Minibinder design against a barstar family protein

The target is a barstar family protein from Sphingomonadaceae, possibly one domain of it, and the binder has 68 residues. All structures and binding effects here are inferred by computation rather than observed.

Target sequence: MRTIELDASNWRSFPDFYEALLAGLGAPDWHGRNLDALIDSMVYGGINTIERPFRIQVIGVATAGKDAVDELRNAIVALVEEGAECVISGDCASIEIGPAGKAD

Starting binder: MKRYLVELEDPDGKIKFSKYLELSEKRVKRMSKAFNSHVEGKIISVKEINNILIVRNEKGYILRFKLQ

This is the structural model for those sequences.
């Protein structure tokens, strides 16, 4: 399983979250910076270099700006609703999206 | 599942995405809707011509699903 590590310690606002996450996923420059776009690319696939299964490991969350952390939390809620396994605890967060299932 | 060449063209005619994908009809519909989440503008037409599904928005972006 591919693991992408992101360092959130100098994120100030929600654009910083999208810049880091999309760079880690190898997203195209036209990728939307919103939760619906993340679900499209991370869950349904097809457009990012990184395809499921993968894990996003975020460190340095405790020192990140509130606006950026709020968007990380919003993404986690949305992705969990789509079947991702996510944890946010202390200074760390993880988002795990397992193999694509044909029955899904 | 069918094989499509999926293309995204910007308002200047530049191809921003071109990839062969295996997609169900449900996934094609979902990708067409997700188009609004990725690029600025509202969808103004959805047409199928010669086994190509063509989705256009008001800003001049074109998403095509070319059945192989």
């Amino acid at each position: 399983m591919r693991t992408i590590e992101l360092d959130a310690s100098n994120w100030r606002s929600f654009p910083d979250f999208y810049e880091a996450l999309l760079a880690g996923l190898g997203a195209p420059d036209w990728h939307g910076r919103n939760l619906d776009a993340l679900i499209d690319s991370m869950v349904y696939g097809g457009i990012n270099t990184i395809e499921r299964p993968f894990r996003i490991q975020v460190i340095g969350v405790a020192t990140a700006g509130k606006d950026a952390v709020d968007e990380l939390r919003n993404a986690i809620v949305a992705l969990v609703e789509e079947g991702a396994e996510c944890v946010i605890s202390g200074d760390c967060a993880s988002i795990e999206i397992g193999p694509a299932g044909k029955a899904d | 599942m069918k094989r499509y060449l999926v293309e995204l063209e910007d308002p200047d005619g530049k191809i921003k995405f071109s990839k062969y994908l295996e997609l169900s009809e449900k996934r094609v519909k979902r990708m067409s809707k997700a188009f609004n989440s990725h690029v600025e503008g509202k969808i103004i037409s959805v047409k199928e011509i010669n086994n190509i599904l063509i989705v256009r928005n008001e800003k001049g972006y074109i998403l095509r699903f070319k059945l192989q």

The target's site comprises an acidic helical stretch from D36 to Y44 and the flanking loops, which carry D29 to N34 and G45 to E51. The binder meets it with its first two strands and first helix. The starting binder is the initial working design, against which mutants are compared until one replaces it.

1. With L to V at position 8, K to L at 16 and H to F at 38, engagement with the target likely fades sharply. No reliable pose emerges. All three binder residues touched target W30. Leucine cannot keep the salt bridge from binder K16 to target D29, and phenylalanine lacks the polar atoms with which H38 bonded to target G32 and D40, so lost polar pairing is a plausible cause.

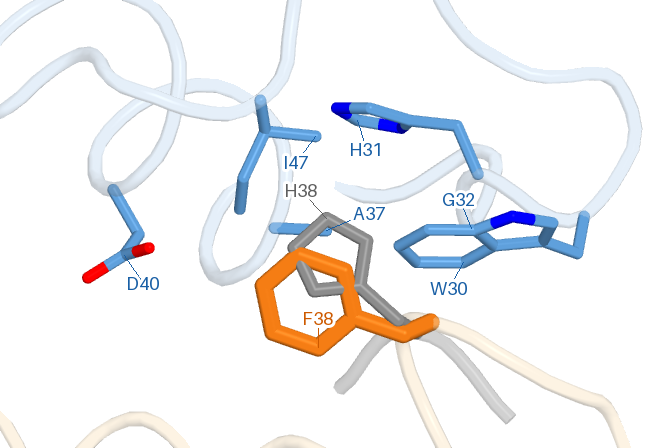
H to F at position 38 near target W30, G32 and D40, with the old side chain gray, the new one orange and target residues blue. Throughout, dashed lines are the polar contacts of just the one model drawn; a bond that most other predictions lack is treated as absent in the text.

2. Should R to H at position 27, R to M at 30 and A to W at 34 be made, predicted recognition will deteriorate greatly. The complex cannot be placed with confidence. Both binder arginines lay against target Y44, and R27 paired with target D40. The mutant gives up their charge and puts a bulky ring where a small alanine met D40.

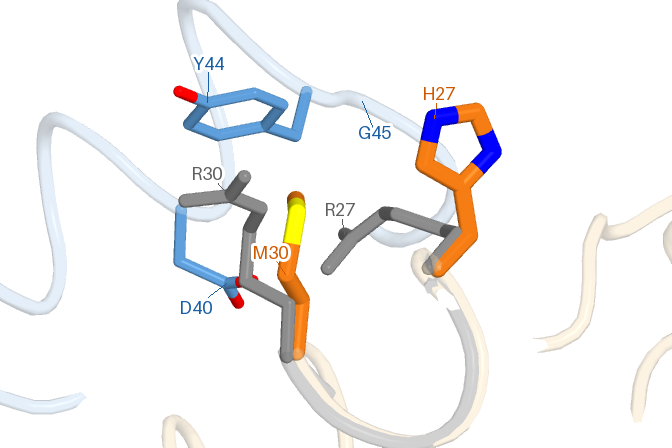
R to H at position 27 and R to M at 30, laid onto the earlier pose, with target D40, Y44 and G45.

3. Adding K to R at position 16, L to K at 21 and R to Y at 30 should make binding much weaker. The pose is uncertain. Position 16 stays positive, but a charge replaces the leucine against target G46, and a stiff ring replaces the arginine that hydrogen-bonded to target Y44. Their effects cannot be separated.

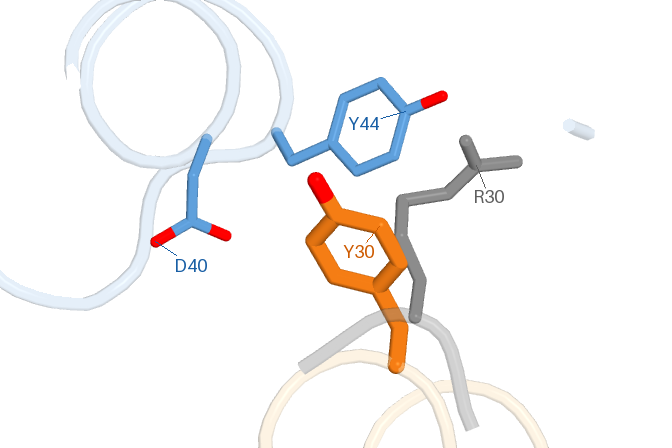
R to Y at position 30, beside target D40 and Y44.

4. With M to P at position 1, L to M at 21 and Y to W at 61, engagement likely intensifies. Binder position 1 stays out of contact, and M21 rests on target G46 as leucine did. W61, on the fifth strand, reaches target W30, which tyrosine did not steadily touch. That aromatic packing may explain the gain, though it is not tested alone. All three substitutions enter the working design.

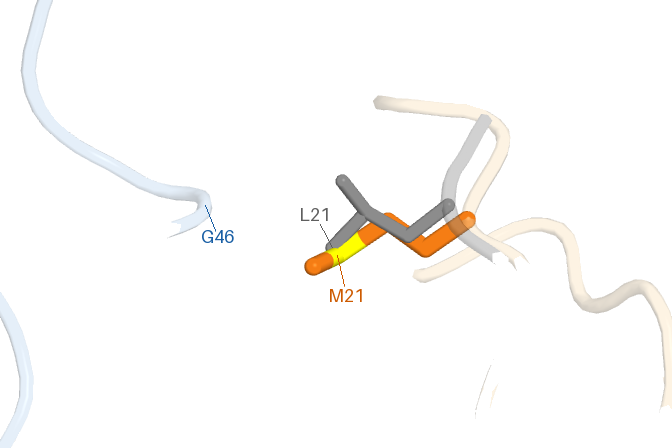
L to M at position 21, beside target G46.

5. Should K to R at position 16, F to D at 17 and R to L at 27 be made, modelled recognition will fall steeply. No dependable pose is found. Aspartate puts a negative charge where binder F17 covered the hydrophobic target residues W30 and I47. Leucine cannot supply the side-chain hydrogen bond that R27 gave the backbone of target G45.

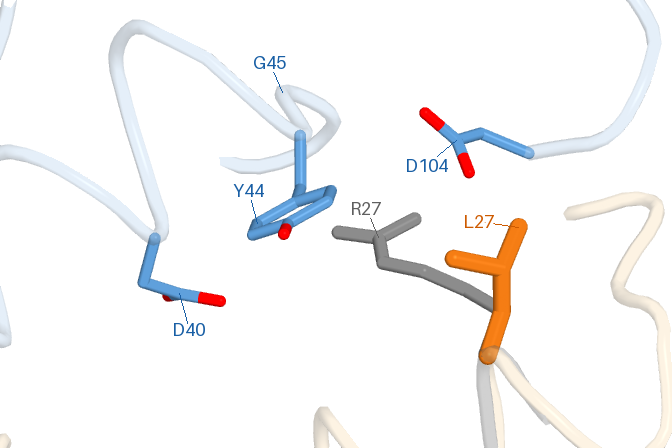
R to L at position 27, laid onto the earlier pose, with target D40, Y44 and G45.

6. Adding H to Y at position 38 should make binding much weaker. Like histidine, the tyrosine touches target W30 and A37 and bonds to G32 and D40, but it loses H31. Binder R30 also loses its hydrogen bond to target Y44, and binder S37 its packing on target A37. The larger ring may unsettle the helix in these surroundings.

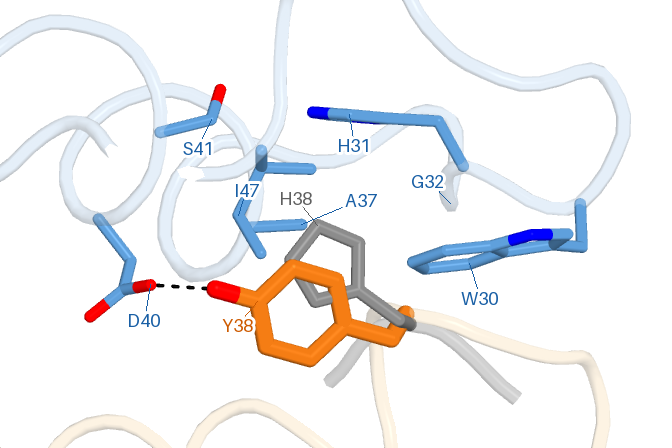
H to Y at position 38, among target W30, G32, A37 and D40.

7. With K to R at position 16, F to L at 17 and M to L at 21, engagement likely drops a long way. Binder R16 keeps the lysine's contacts, and L21 still meets target G46. L17 touches target I47 but no longer W30, and binder K19 loses its bond to the G46 backbone. The missing aromatic ring is a reasonable suspect.

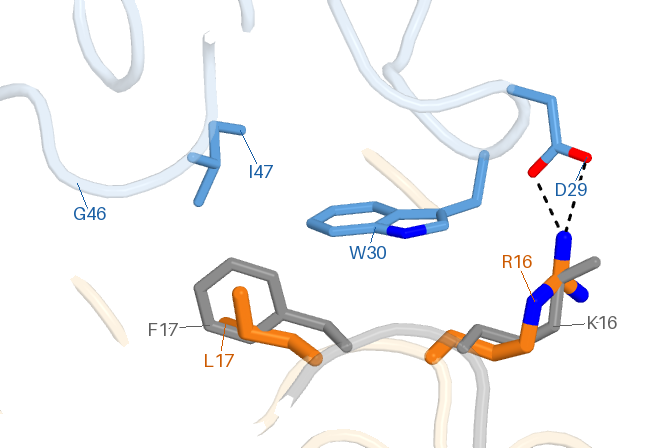
K to R at position 16 and F to L at 17, near target D29, W30 and I47.

8. Should A to I at position 34, H to R at 38 and W to A at 61 be made, predicted recognition will deteriorate severely. The binder shifts, with I34 meeting target A37 instead of D40. R38 touches target W30 and G32 without the histidine's hydrogen bonds. Binder positions 61 and 16 both stop packing on W30, leaving that ring less covered.

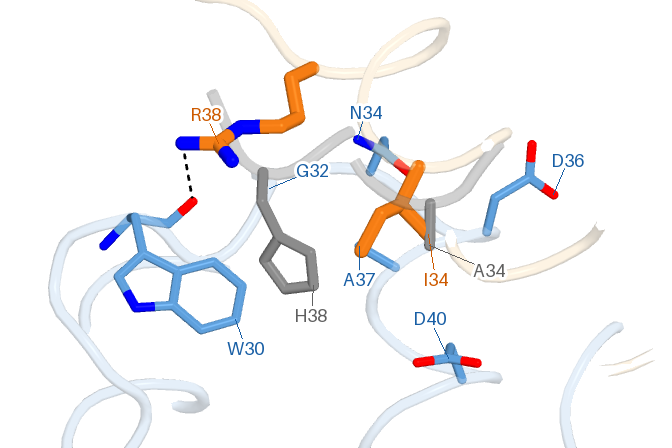
H to R at position 38 and A to I at 34, with the old binder laid onto the new pose, near target W30, G32, A37 and D40.

9. Adding F to A at position 17, K to Q at 19 and W to E at 61 should make binding far weaker. The model settles on no trustworthy pose. The mutant strips aromatic rings from around target W30, removes the lysine that paired with target E51, and brings an acid toward an already acidic site.

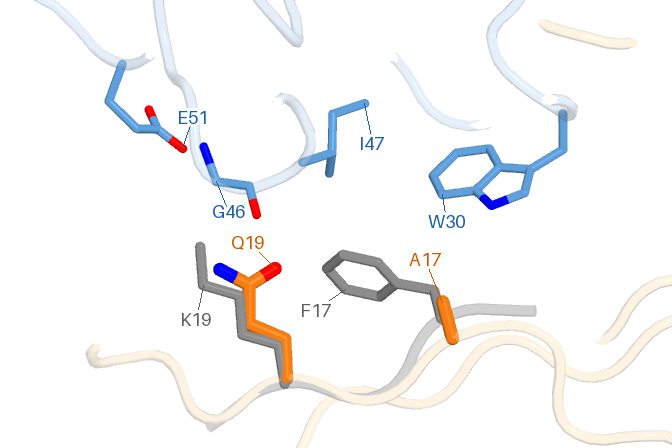
F to A at position 17 and K to Q at 19, laid onto the earlier pose, with target W30, G46, I47 and E51.

10. With F to H at position 17, R to S at 30 and W to M at 61, engagement likely fades markedly. The binder's placement is unresolved. Histidine and methionine offer target W30 less hydrophobic surface than the rings they replace, and serine is probably too short to reach target Y44.

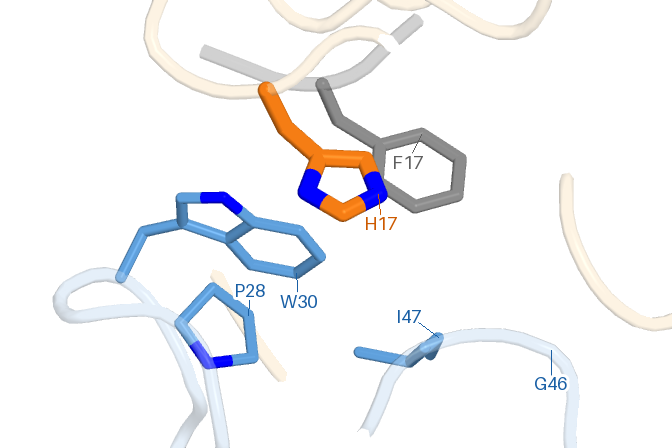
F to H at position 17, near target W30, G46 and I47.

11. Should A to L at position 34 be made, modelled recognition will deteriorate greatly. The leucine keeps alanine's contact with target D40 and adds one with Y44. These contacts do not explain the loss, and they show that touching more of the target is no guarantee of improvement.

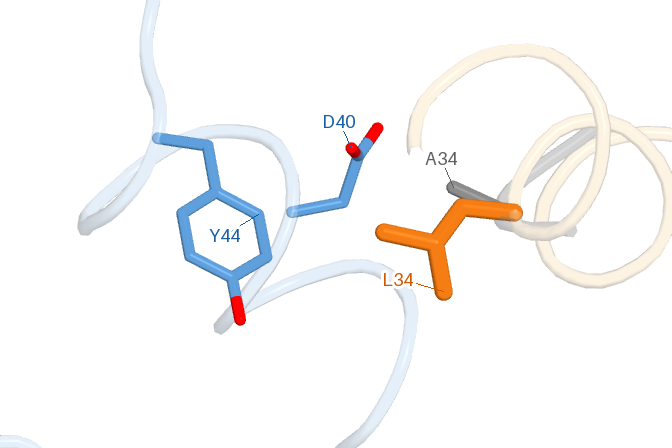
A to L at position 34, beside target D40 and Y44.

12. Adding L to V at position 8, M to L at 31 and E to V at 48 should make binding tighter. Binder V8 still packs on target W30, L31 newly grazes target D40 and I47, and position 48 remains out of contact. Binder H38 gains a main-chain hydrogen bond with target G32, while K16 lets go of W30. The helix may sit better, but no single substitution can be credited. All three join the working design.

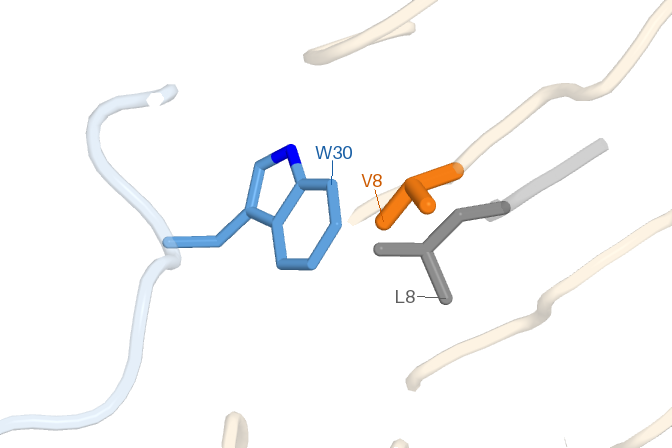
L to V at position 8, beside target W30.

13. With L to N at position 31, engagement likely fades. Asparagine loses the leucine's light touch on target D40 and I47. Binder K16 regains a bond to target W30, but R27 loses its salt bridge to D40 and H38 its main-chain bond with G32. A hydrophobic residue here probably helps seat the helix.

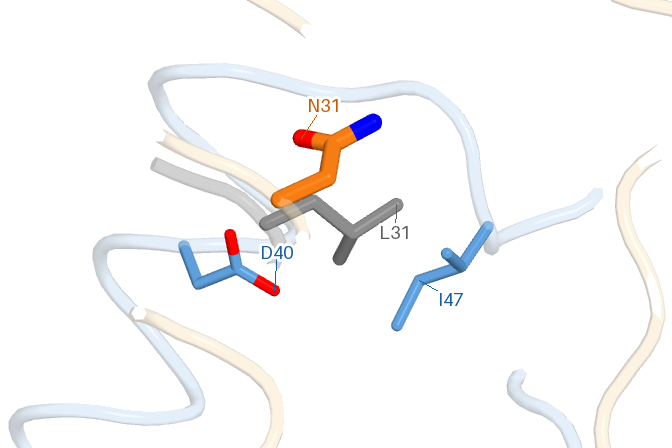
L to N at position 31, near target D40 and I47.

14. Should H to T at position 38 be made, predicted recognition will suffer badly. Threonine only brushes target R33, abandoning the histidine's contacts from W30 to D40, and the binder moves. A new salt bridge from binder K33 to target D36 comes with the loss of K19's bridge to target E51. Threonine seems too small to anchor this spot.

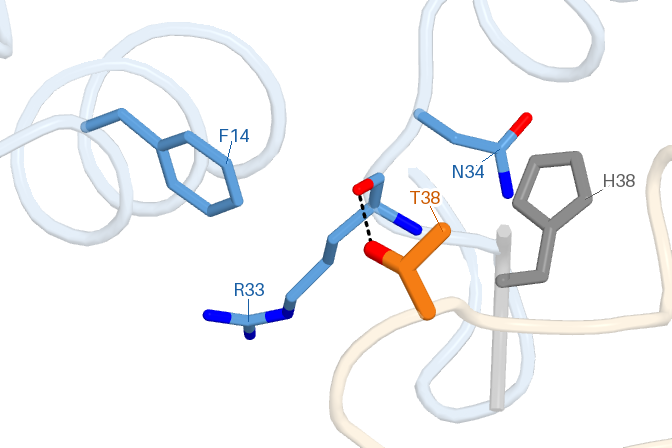
H to T at position 38, with the old binder laid onto the new pose, near target F14, R33 and N34.

15. Adding H to Y at position 38 should make binding tighter. The tyrosine keeps the histidine's packing, bonds to target G32 and D40, and extends to I47 and S41, hydrogen-bonding to the latter's backbone. Binder K16 returns to target W30, and binder R30 pairs with D40. Y38 is carried forward. Mutant 6 had the opposite result with the same substitution, and the backgrounds differ only at binder positions 8, 31 and 48. Those changes may let the larger ring settle.

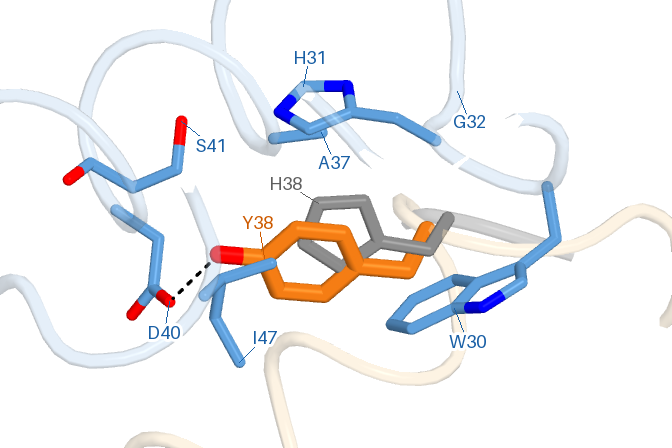
H to Y at position 38, among target W30, H31, D40, S41 and I47.

16. With D to N at position 10, N to T at 57 and K to E at 59, engagement likely remains steady. None of these binder positions holds a lasting contact before or after. Elsewhere, binder E40 reaches target G32 and R33, while binder R30 loses its bridge to target D40 and binder V39 leaves W30. The exchanges may offset each other, and the working design stands.

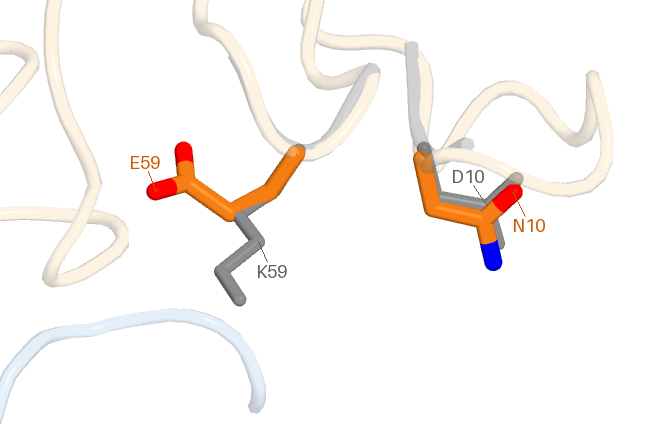
D to N at position 10 and K to E at 59, with no target residue close enough to draw.

17. Should K to R at position 33, A to L at 34 and K to E at 59 be made, predicted recognition will continue much as before. Binder positions 33 and 59 stay clear of the target, and L34 packs on target D40 as alanine did. Binder K19 and R27 gain contacts, while L31 and S37 lose some. Unlike in mutant 11, the leucine does not touch target Y44, and its cost seems to depend on its surroundings. These substitutions are not kept.

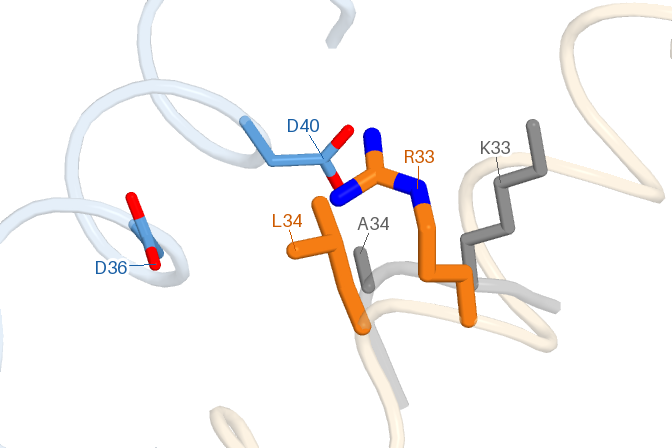
A to L at position 34 and K to R at 33, near target D36 and D40.

The best design is mutant 15, which also carries the substitutions of mutants 4 and 12. It is predicted to bind far better than the start, with a confidently modelled interface.

Final binder: PKRYLVEVEDPDGKIKFSKYMELSEKRVKRLSKAFNSYVEGKIISVKVINNILIVRNEKGWILRFKLQ

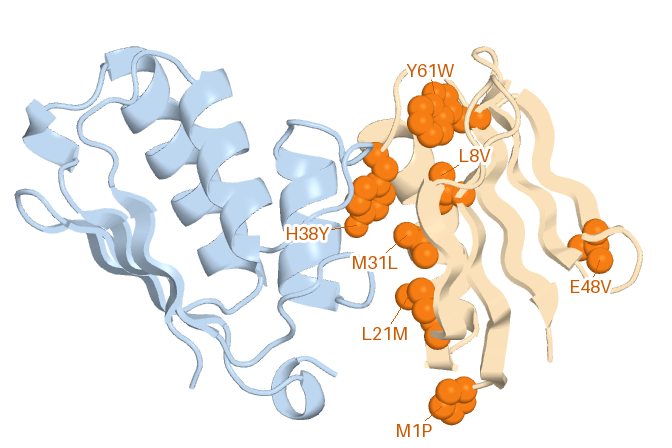
The final complex, with the target pale blue, the binder pale orange and side chains that differ from the start as orange spheres.

The predictions favor a hydrophobic cluster around target W30, built from binder F17, W61, V8 and V39, with F17 and L31 also covering target I47. At position 38 they favor a ring that can hydrogen-bond: histidine, or better, tyrosine when V8, L31 and V48 are present. They also favor long positive side chains facing the target's acids, with K16 at D29, K19 at E51, and R27 and R30 at D40 and along Y44, although these were only changed in groups. Binder M21 rests on target G46, S37 meets target N34 to A37, and alanine is the safest choice at position 34.

The predictions argue against threonine at 38, asparagine at 31, and combinations that strip the aromatic rings or positive charges from the interface. Larger side chains at 34 and 38 are best judged afresh in each background.